Interviewer: The target is a ThiS family protein from Micrococcales: MTEKTTADVRFFAGAAHAFGTSEQRVEFEGTTLGDLLEALRSGAISEAGPDAGEVLGRCSFLVNAVSENDPKARLVASEGGTIRVDVLPPFAGG

The starting minibinder is: QSAAEVIRELQSAIKRAKALLRSEDIDDGLREIVEAIIRDAERLIEILRANPGAFSPEFQQFVRHLQRQPRFVLRAVRLQLASSQSQ

Structure prediction before any mutation:
């Protein structure tokens, strides 16, 4: 599967810090959450810091406001024709 | 806990964070942290309005983390102001 997908990605809290931005439209090869995550690890966001991949590995995800953490899940556009992914880092103490 | 209750709690956190920006003369770094808290809380409200069932345990823990952030920021501002006044 070498299809290309575009997702509007938003990063919360420490994930935004790690990636150097709070939002980015990402075009990537593939159709699944795992394909998006691989693109994010592979430098799809030029401002990403050195810890971004490690932080990403600890995050949970919402796809079109629905919890989705299975990397094999296909990303499907919402009724409005967009794929929105919200990246939520874990809470790391008080 | 319902989506409506969580939205009210997030709105309260936003109100406190905005009040902090208005009532304190804080450095740019601390201001950026407060502004990020507001942005994140507003985005979470948007998510909950679009999907009131977006309540995973991880999501709820993140909401609570955001609600606690103004307290940590307020402490940092107080320390900064005390240091600044002594100069």

Designer: Every structure and every change in binding here is computed, not measured.

Interviewer: Take asparagine in place of the binder's Arg39 and glycine in place of Glu58. Is this variant likely to gain or lose affinity?

Designer: Likely to lose a great deal. Arg39, in helix 2, rests against target Ser22, while Glu58, in helix 3, grazes target Ser60. The variant has no reliable bound structure, so neither swap can be singled out.

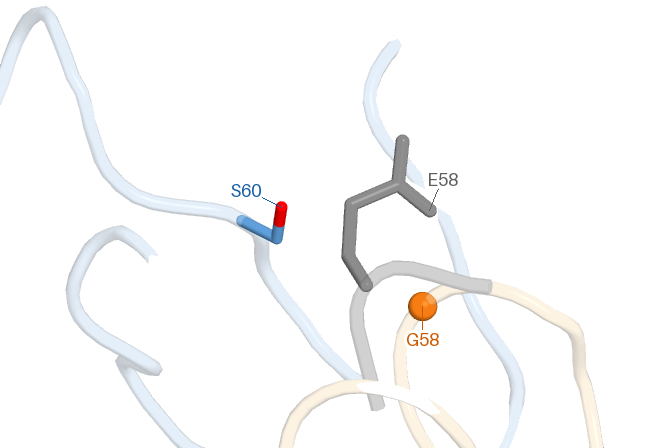
Glycine in place of Glu58 near target Ser60, with the old side chain gray, the new residue orange and the target blue. In every panel, a dashed line is a polar contact in that particular model; some don't hold up in repeat predictions, and the text doesn't count them.

Interviewer: How does predicted affinity change with isoleucine in place of Arg39 and alanine in place of Asp40?

Designer: It falls steeply. Asp40, in helix 2, lies against target Phe12 and hydrogen-bonds to the backbone of target Ala13. Alanine's side chain cannot make that bond, which may contribute, but the new arrangement is too uncertain to read.

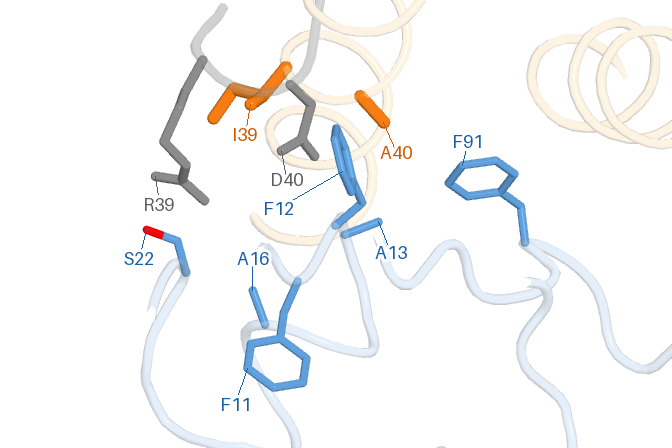
Isoleucine in place of Arg39 and alanine in place of Asp40, with target Phe12, Ala13 and Ser22.

Interviewer: Is binding lower or higher with glycine in place of His65, isoleucine in place of Leu66 and methionine in place of Gln69?

Designer: Predicted higher, so this becomes the baseline. All three sit in helix 3. Glycine gives up histidine's contact with target Phe91 and only skims target Ala92. Isoleucine settles against that alanine, whereas leucine had no lasting partner. Position 69 makes no steady contact either way. The new nonpolar contact may help, though its effect isn't isolated.

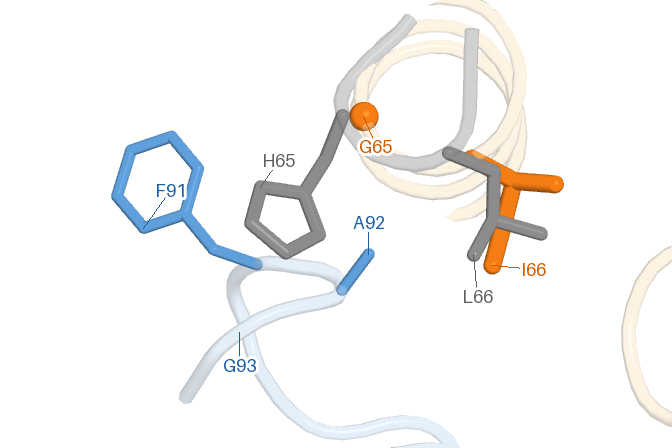
Glycine in place of His65 and isoleucine in place of Leu66, with target Phe91 and Ala92.

Interviewer: Would lysine in place of Arg39, glutamate in place of Asp40 and proline in place of Glu46 make a stronger or weaker candidate?

Designer: Much weaker, by prediction, with no dependable placement on the target. The first two swaps preserve charge, but proline cannot form Glu46's salt bridges to target Arg10 and Arg84, and it may also distort helix 2.

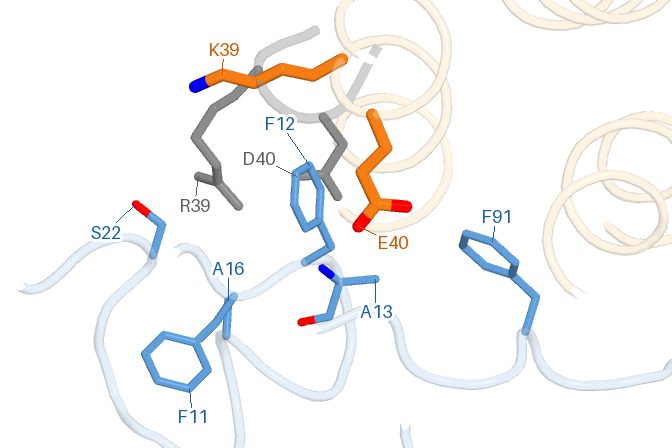
Lysine in place of Arg39 and glutamate in place of Asp40, with target Phe12, Ala13 and Ser22.

Interviewer: Should we expect a gain or loss from leucine in place of Arg43 and glycine in place of Glu58?

Designer: A large predicted loss. Leucine, in helix 2, still touches target Arg10 and Phe12, but lacks arginine's salt bridge to target Glu23 and hydrogen bond to the target's Ser22 backbone. Glycine scarcely reaches target Ser60, and binder Glu46 loses its bridge to target Arg84. Glycine could also loosen helix 3.

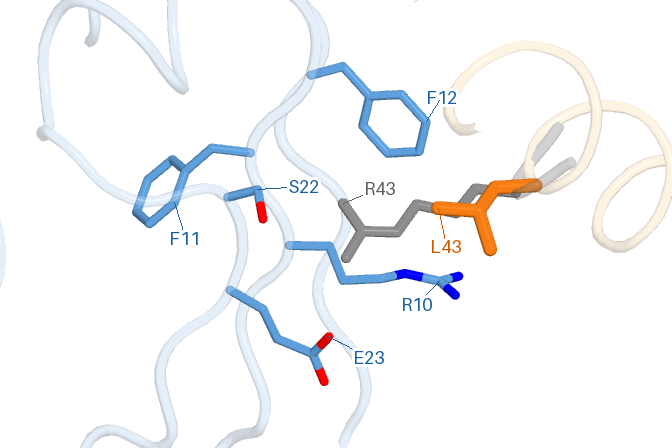
Leucine in place of Arg43, with target Arg10, Phe12, Ser22 and Glu23.

Interviewer: Describe the effect of alanine in place of Arg43 and phenylalanine in place of Ser56.

Designer: Predicted affinity falls. Alanine stays against target Arg10 and Phe12 but drops arginine's polar bonds. In the binder's loop, Ser56 only brushes target Ser67, while phenylalanine covers it and target Leu62. Any benefit from that added packing is apparently too small.

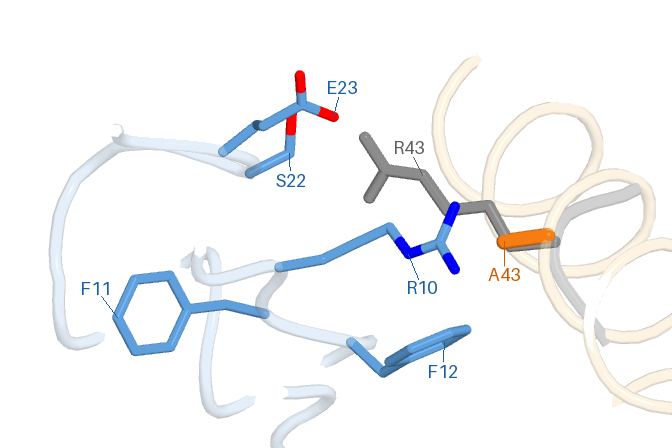
Alanine in place of Arg43, with target Arg10, Phe12, Ser22 and Glu23.

Interviewer: Is binding lower or higher after glutamate in place of Ala54 and tryptophan in place of Phe62?

Designer: Lower, as modelled. Loop position 54 loses its faint contact with target Ala65. In helix 3, tryptophan keeps phenylalanine's contacts with target Phe12, Ala13, Leu88, Pro89 and Phe91, loses Ala92, and hydrogen-bonds to the Pro89 backbone. Binder Arg43 also gains a bond to the backbone of target Phe11. These contacts don't readily explain the decline.

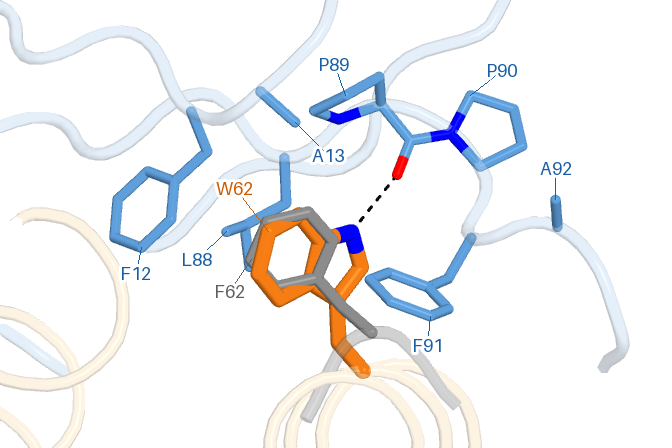
Tryptophan in place of Phe62, with target Phe12, Leu88, Pro89 and Phe91.

Interviewer: Would isoleucine in place of Ala50 and histidine in place of Glu58 give a stronger or weaker candidate?

Designer: Stronger, the prediction suggests, and both join the baseline. In helix 2, isoleucine turns a glancing contact with target Ala65 into packing. Histidine lies against target Ser60, as glutamate does, but also hydrogen-bonds to it and to the backbones of target Leu88 and Pro89, and touches target Pro90. Either closer fit could account for the gain.

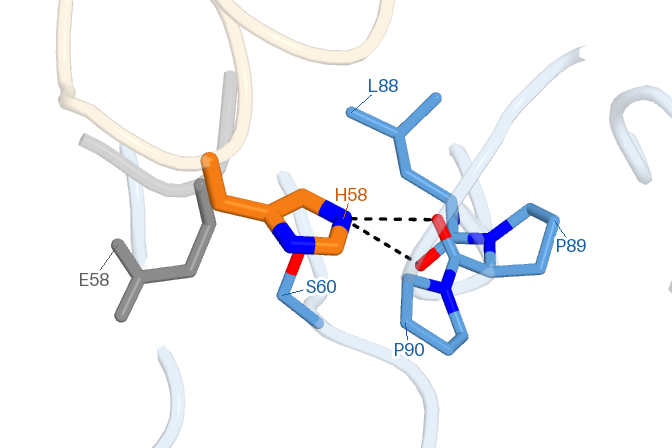
Histidine in place of Glu58, with target Ser60, Leu88, Pro89 and Pro90.

Interviewer: Assess valine in place of Ile66 and phenylalanine in place of Met69.

Designer: Likely to lose affinity. Neither position touches the target consistently in this baseline. Afterward, valine just reaches target Phe91, phenylalanine finds no partner, and binder Phe59 gains contact with target Leu88. The reason for the loss isn't evident.

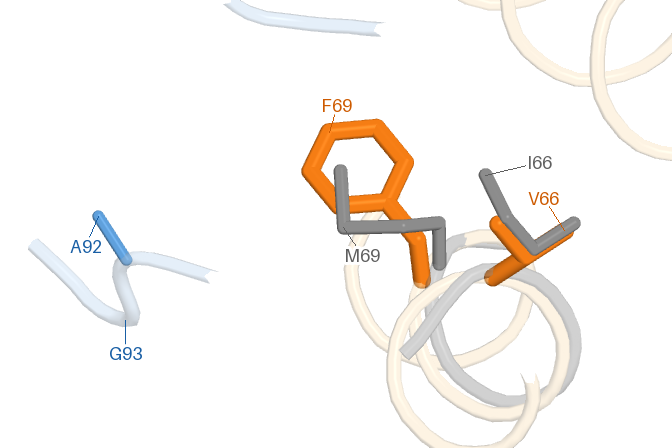
Valine in place of Ile66 and phenylalanine in place of Met69, with target Ala92 and Gly93.

Interviewer: What happens with glutamate in place of Arg43 and asparagine in place of Phe62?

Designer: Predicted affinity drops sharply, and no trustworthy complex emerges. Glutamate might suit target Arg10, but could repel target Glu23. Asparagine puts a small polar group where a ring spans the target's hydrophobic patch. Either could be costly.

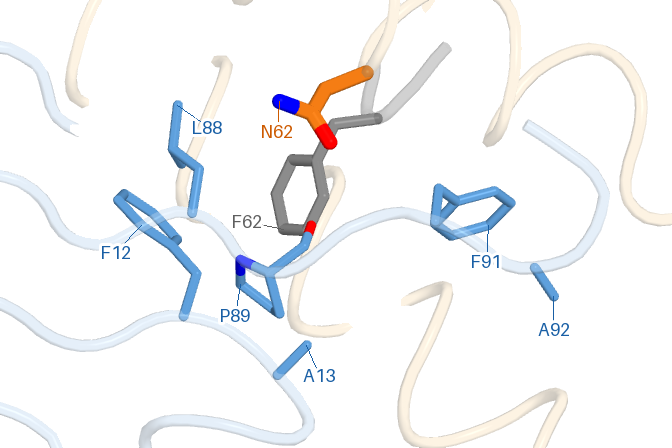
Asparagine in place of Phe62, with target Phe12, Leu88, Pro89 and Phe91.

Interviewer: With isoleucine in place of Leu44 and tryptophan in place of Phe59, is binding lower or higher?

Designer: Computed binding is lower. Position 44, in helix 2, still meets target Phe12. Tryptophan, in helix 3, keeps target Leu62 and adds Leu88, but binder Phe62 comes off target Pro89. The altered shapes may disturb neighboring packing.

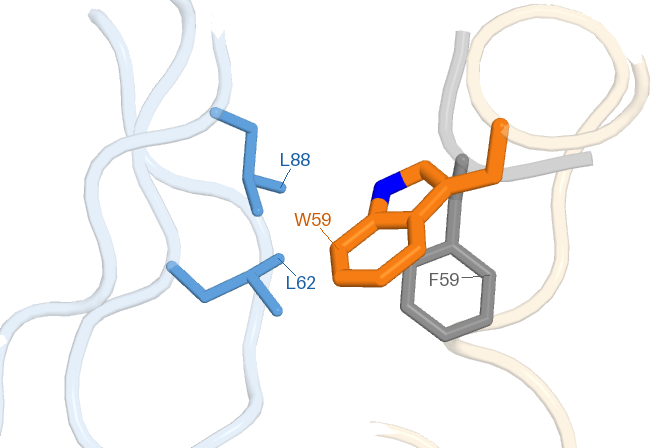
Tryptophan in place of Phe59, with target Leu62 and Leu88.

Interviewer: Is the candidate stronger or weaker with asparagine in place of Arg43 and alanine in place of Pro70?

Designer: Predicted stronger, making it the new baseline. Asparagine gives up the bonds to target Ser22 and Glu23, but stays against target Arg10 and Phe12. It hydrogen-bonds to that Arg10, where arginine brings a like charge close. Position 70 has no steady target contact, though removing proline may stabilize helix 3.

Elsewhere, binder Arg39 gains a hydrogen bond to target Ser22, binder Arg68 bonds to the backbone of target Gly94, and binder Phe59 reaches target Leu88. Binder Asn51 and Phe62 stop packing against target Ala65 and Ala13, respectively. The credit can't be divided between the swaps.

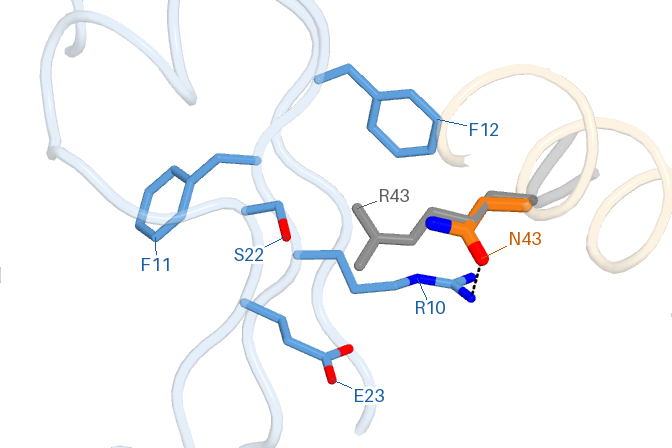
Asparagine in place of Arg43, with target Arg10, Phe12, Ser22 and Glu23.

Interviewer: Is a gain or loss likely from leucine in place of Arg39, histidine in place of Asn43 and phenylalanine in place of Glu46?

Designer: A heavy loss is predicted. Histidine preserves asparagine's contacts, but leucine loses the hydrogen bond to target Ser22, and phenylalanine trades the salt bridge with target Arg10 for packing against target Arg84. Binder Arg68's bond goes too. Losing these polar links is a plausible cause.

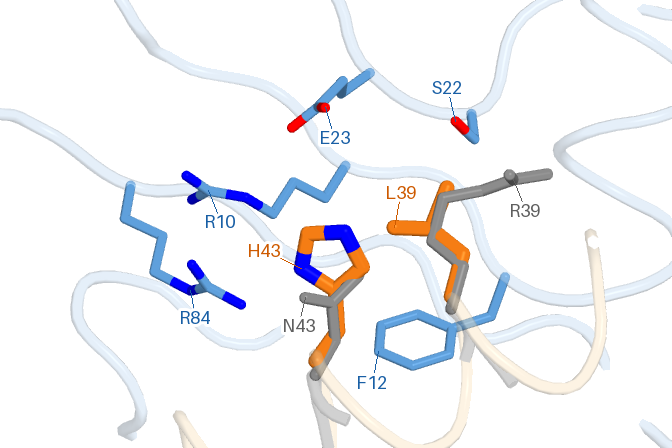
Leucine in place of Arg39 and histidine in place of Asn43, with target Arg10, Phe12 and Ser22.

Interviewer: Describe the change with aspartate in place of Glu46 and alanine in place of Gln85.

Designer: Predicted affinity holds about steady, and the baseline stays. The shorter acid still pairs with target Arg10, and position 85, late in helix 3, has no regular partner either way. Binder Arg68 loses its bond to target Gly94 at little apparent cost.

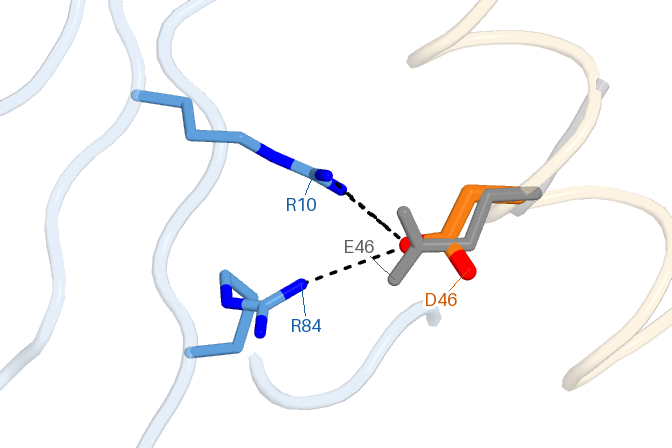
Aspartate in place of Glu46, with target Arg10 and Arg84.

Interviewer: Is binding lower or higher with threonine in place of Arg39 and tyrosine in place of both Phe62 and Ile66?

Designer: Far lower, by prediction. The tyrosines retain their predecessors' contacts, including target Phe91, but threonine no longer reaches target Ser22, and binder Arg68's bond disappears. Shortening residue 39 may matter, as may bringing hydroxyl groups to a nonpolar surface.

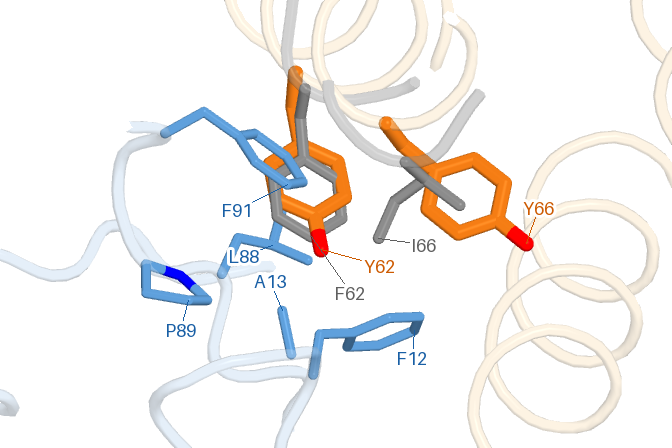
Tyrosine in place of Phe62 and Ile66, with target Phe12, Leu88, Pro89 and Phe91.

Interviewer: Would arginine in place of Lys15 and aspartate in place of Glu46 be stronger or weaker?

Designer: Neither; it models as equivalent and isn't kept. Position 15, in helix 1, stays out of steady contact, and aspartate again bridges to target Arg10, suggesting that charge matters more than length. Binder Asn51 regains packing with target Ala65, while binder His58 loses packing with target Ser60 and binder Arg68 loses its bond.

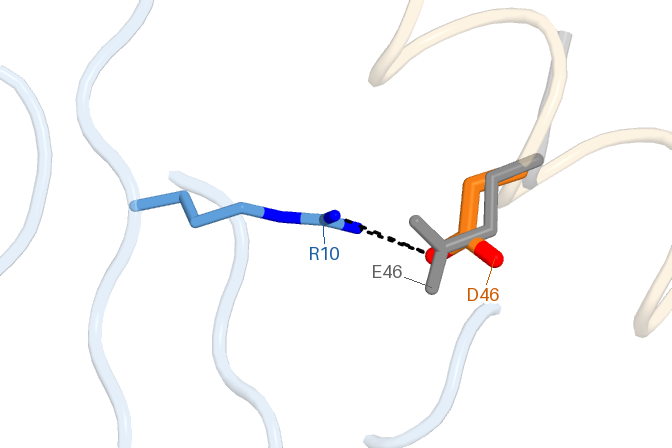
Aspartate in place of Glu46, with target Arg10.

Interviewer: Assess leucine in place of Arg39, glutamate in place of Asp40 and isoleucine in place of Phe62.

Designer: Expect a large loss of affinity. Leucine touches target Ser22 and Glu23 without hydrogen-bonding, while glutamate keeps aspartate's contacts and bonds to that serine. Isoleucine holds target Leu88 and Pro89 but loses Phe12 and Phe91. Binder His58 and Phe59 also let go of target Ser60 and Leu62, respectively. A branched side chain may be unable to span the patch as a flat ring does.

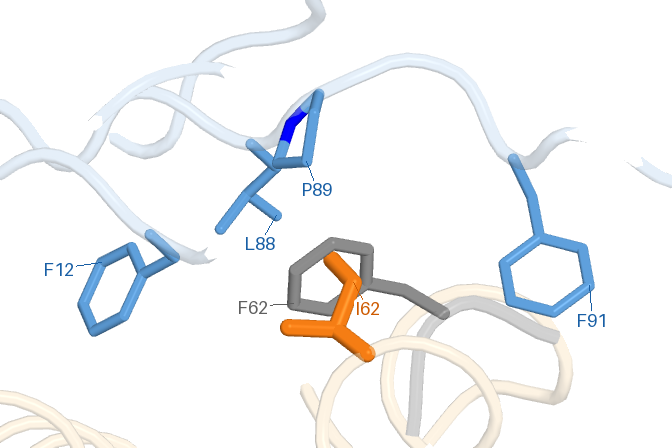
Isoleucine in place of Phe62, with target Phe12, Leu88, Pro89 and Phe91.

Interviewer: How does affinity respond to tyrosine in place of Leu44, valine in place of Ala54 and tyrosine in place of Phe62?

Designer: It is predicted to fall a long way. Binder Tyr44 keeps target Phe12 and adds Leu88, and valine rests on target Leu62 where alanine grazes target Ala65. But binder Tyr62 loses target Phe12, binder His58 and Phe59 lose packing with target Ser60 and Leu62, and binder Arg68's bond breaks. The extra bulk may crowd out existing contacts.

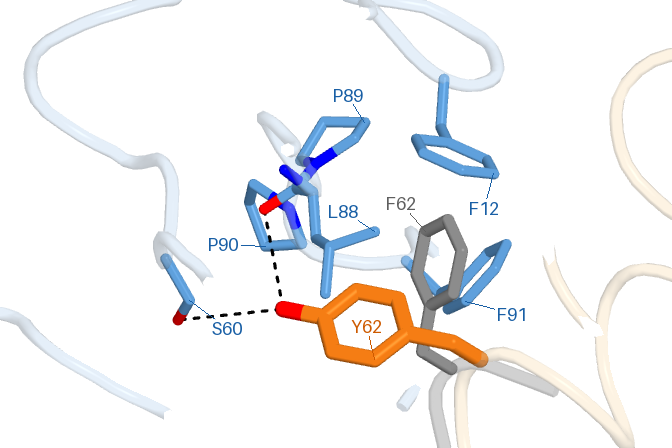
Tyrosine in place of Phe62, with target Phe12, Leu88, Pro89 and Phe91.

Interviewer: Which design comes out best overall?

Designer: The baseline carrying Asn43, Ile50, His58, Gly65, Ile66, Met69 and Ala70. Its predicted binding is far better than the start's, and its interface is modelled with confidence.

Its sequence is: QSAAEVIRELQSAIKRAKALLRSEDIDDGLREIVEAIIRDAENLIEILRINPGAFSPHFQQFVRGIQRMARFVLRAVRLQLASSQSQ

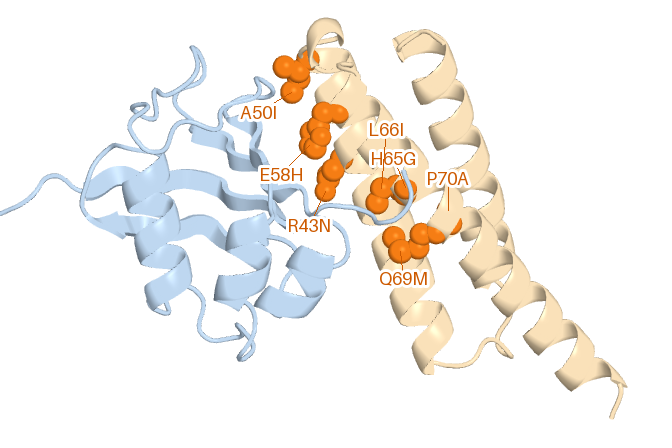
The whole final complex, with the target pale blue, the binder pale orange and side chains that differ from the start as orange spheres.

Interviewer: What does this target want from a binder?

Designer: The predictions favor a closely fitted hydrophobic center. Binder Phe62 spans target Phe12, Leu88, Pro89 and Phe91. Around it, binder Leu44 meets target Phe12, binder Ile47 and Phe59 cover target Leu62, binder Ile50 sits on target Ala65, and binder Ile66 and Met69 lie against target Phe91.

They also favor matched polar partners: arginine at 39 for target Ser22, aspartate at 40 for the backbone of target Ala13, asparagine at 51 for that of target Ala65, and histidine at 58 for target Ser60. Target Arg10 appears well served by neutral asparagine at 43 and either acid at 46.

They disfavor every variant that replaces binder Arg39 or Phe62, enlarges binder Leu44 or Phe59, removes the acid at 46, puts glycine at 58 or makes 43 nonpolar. Those swaps always come with others, so each warning is an inference. An added contact seems worth little when it displaces the packing already there.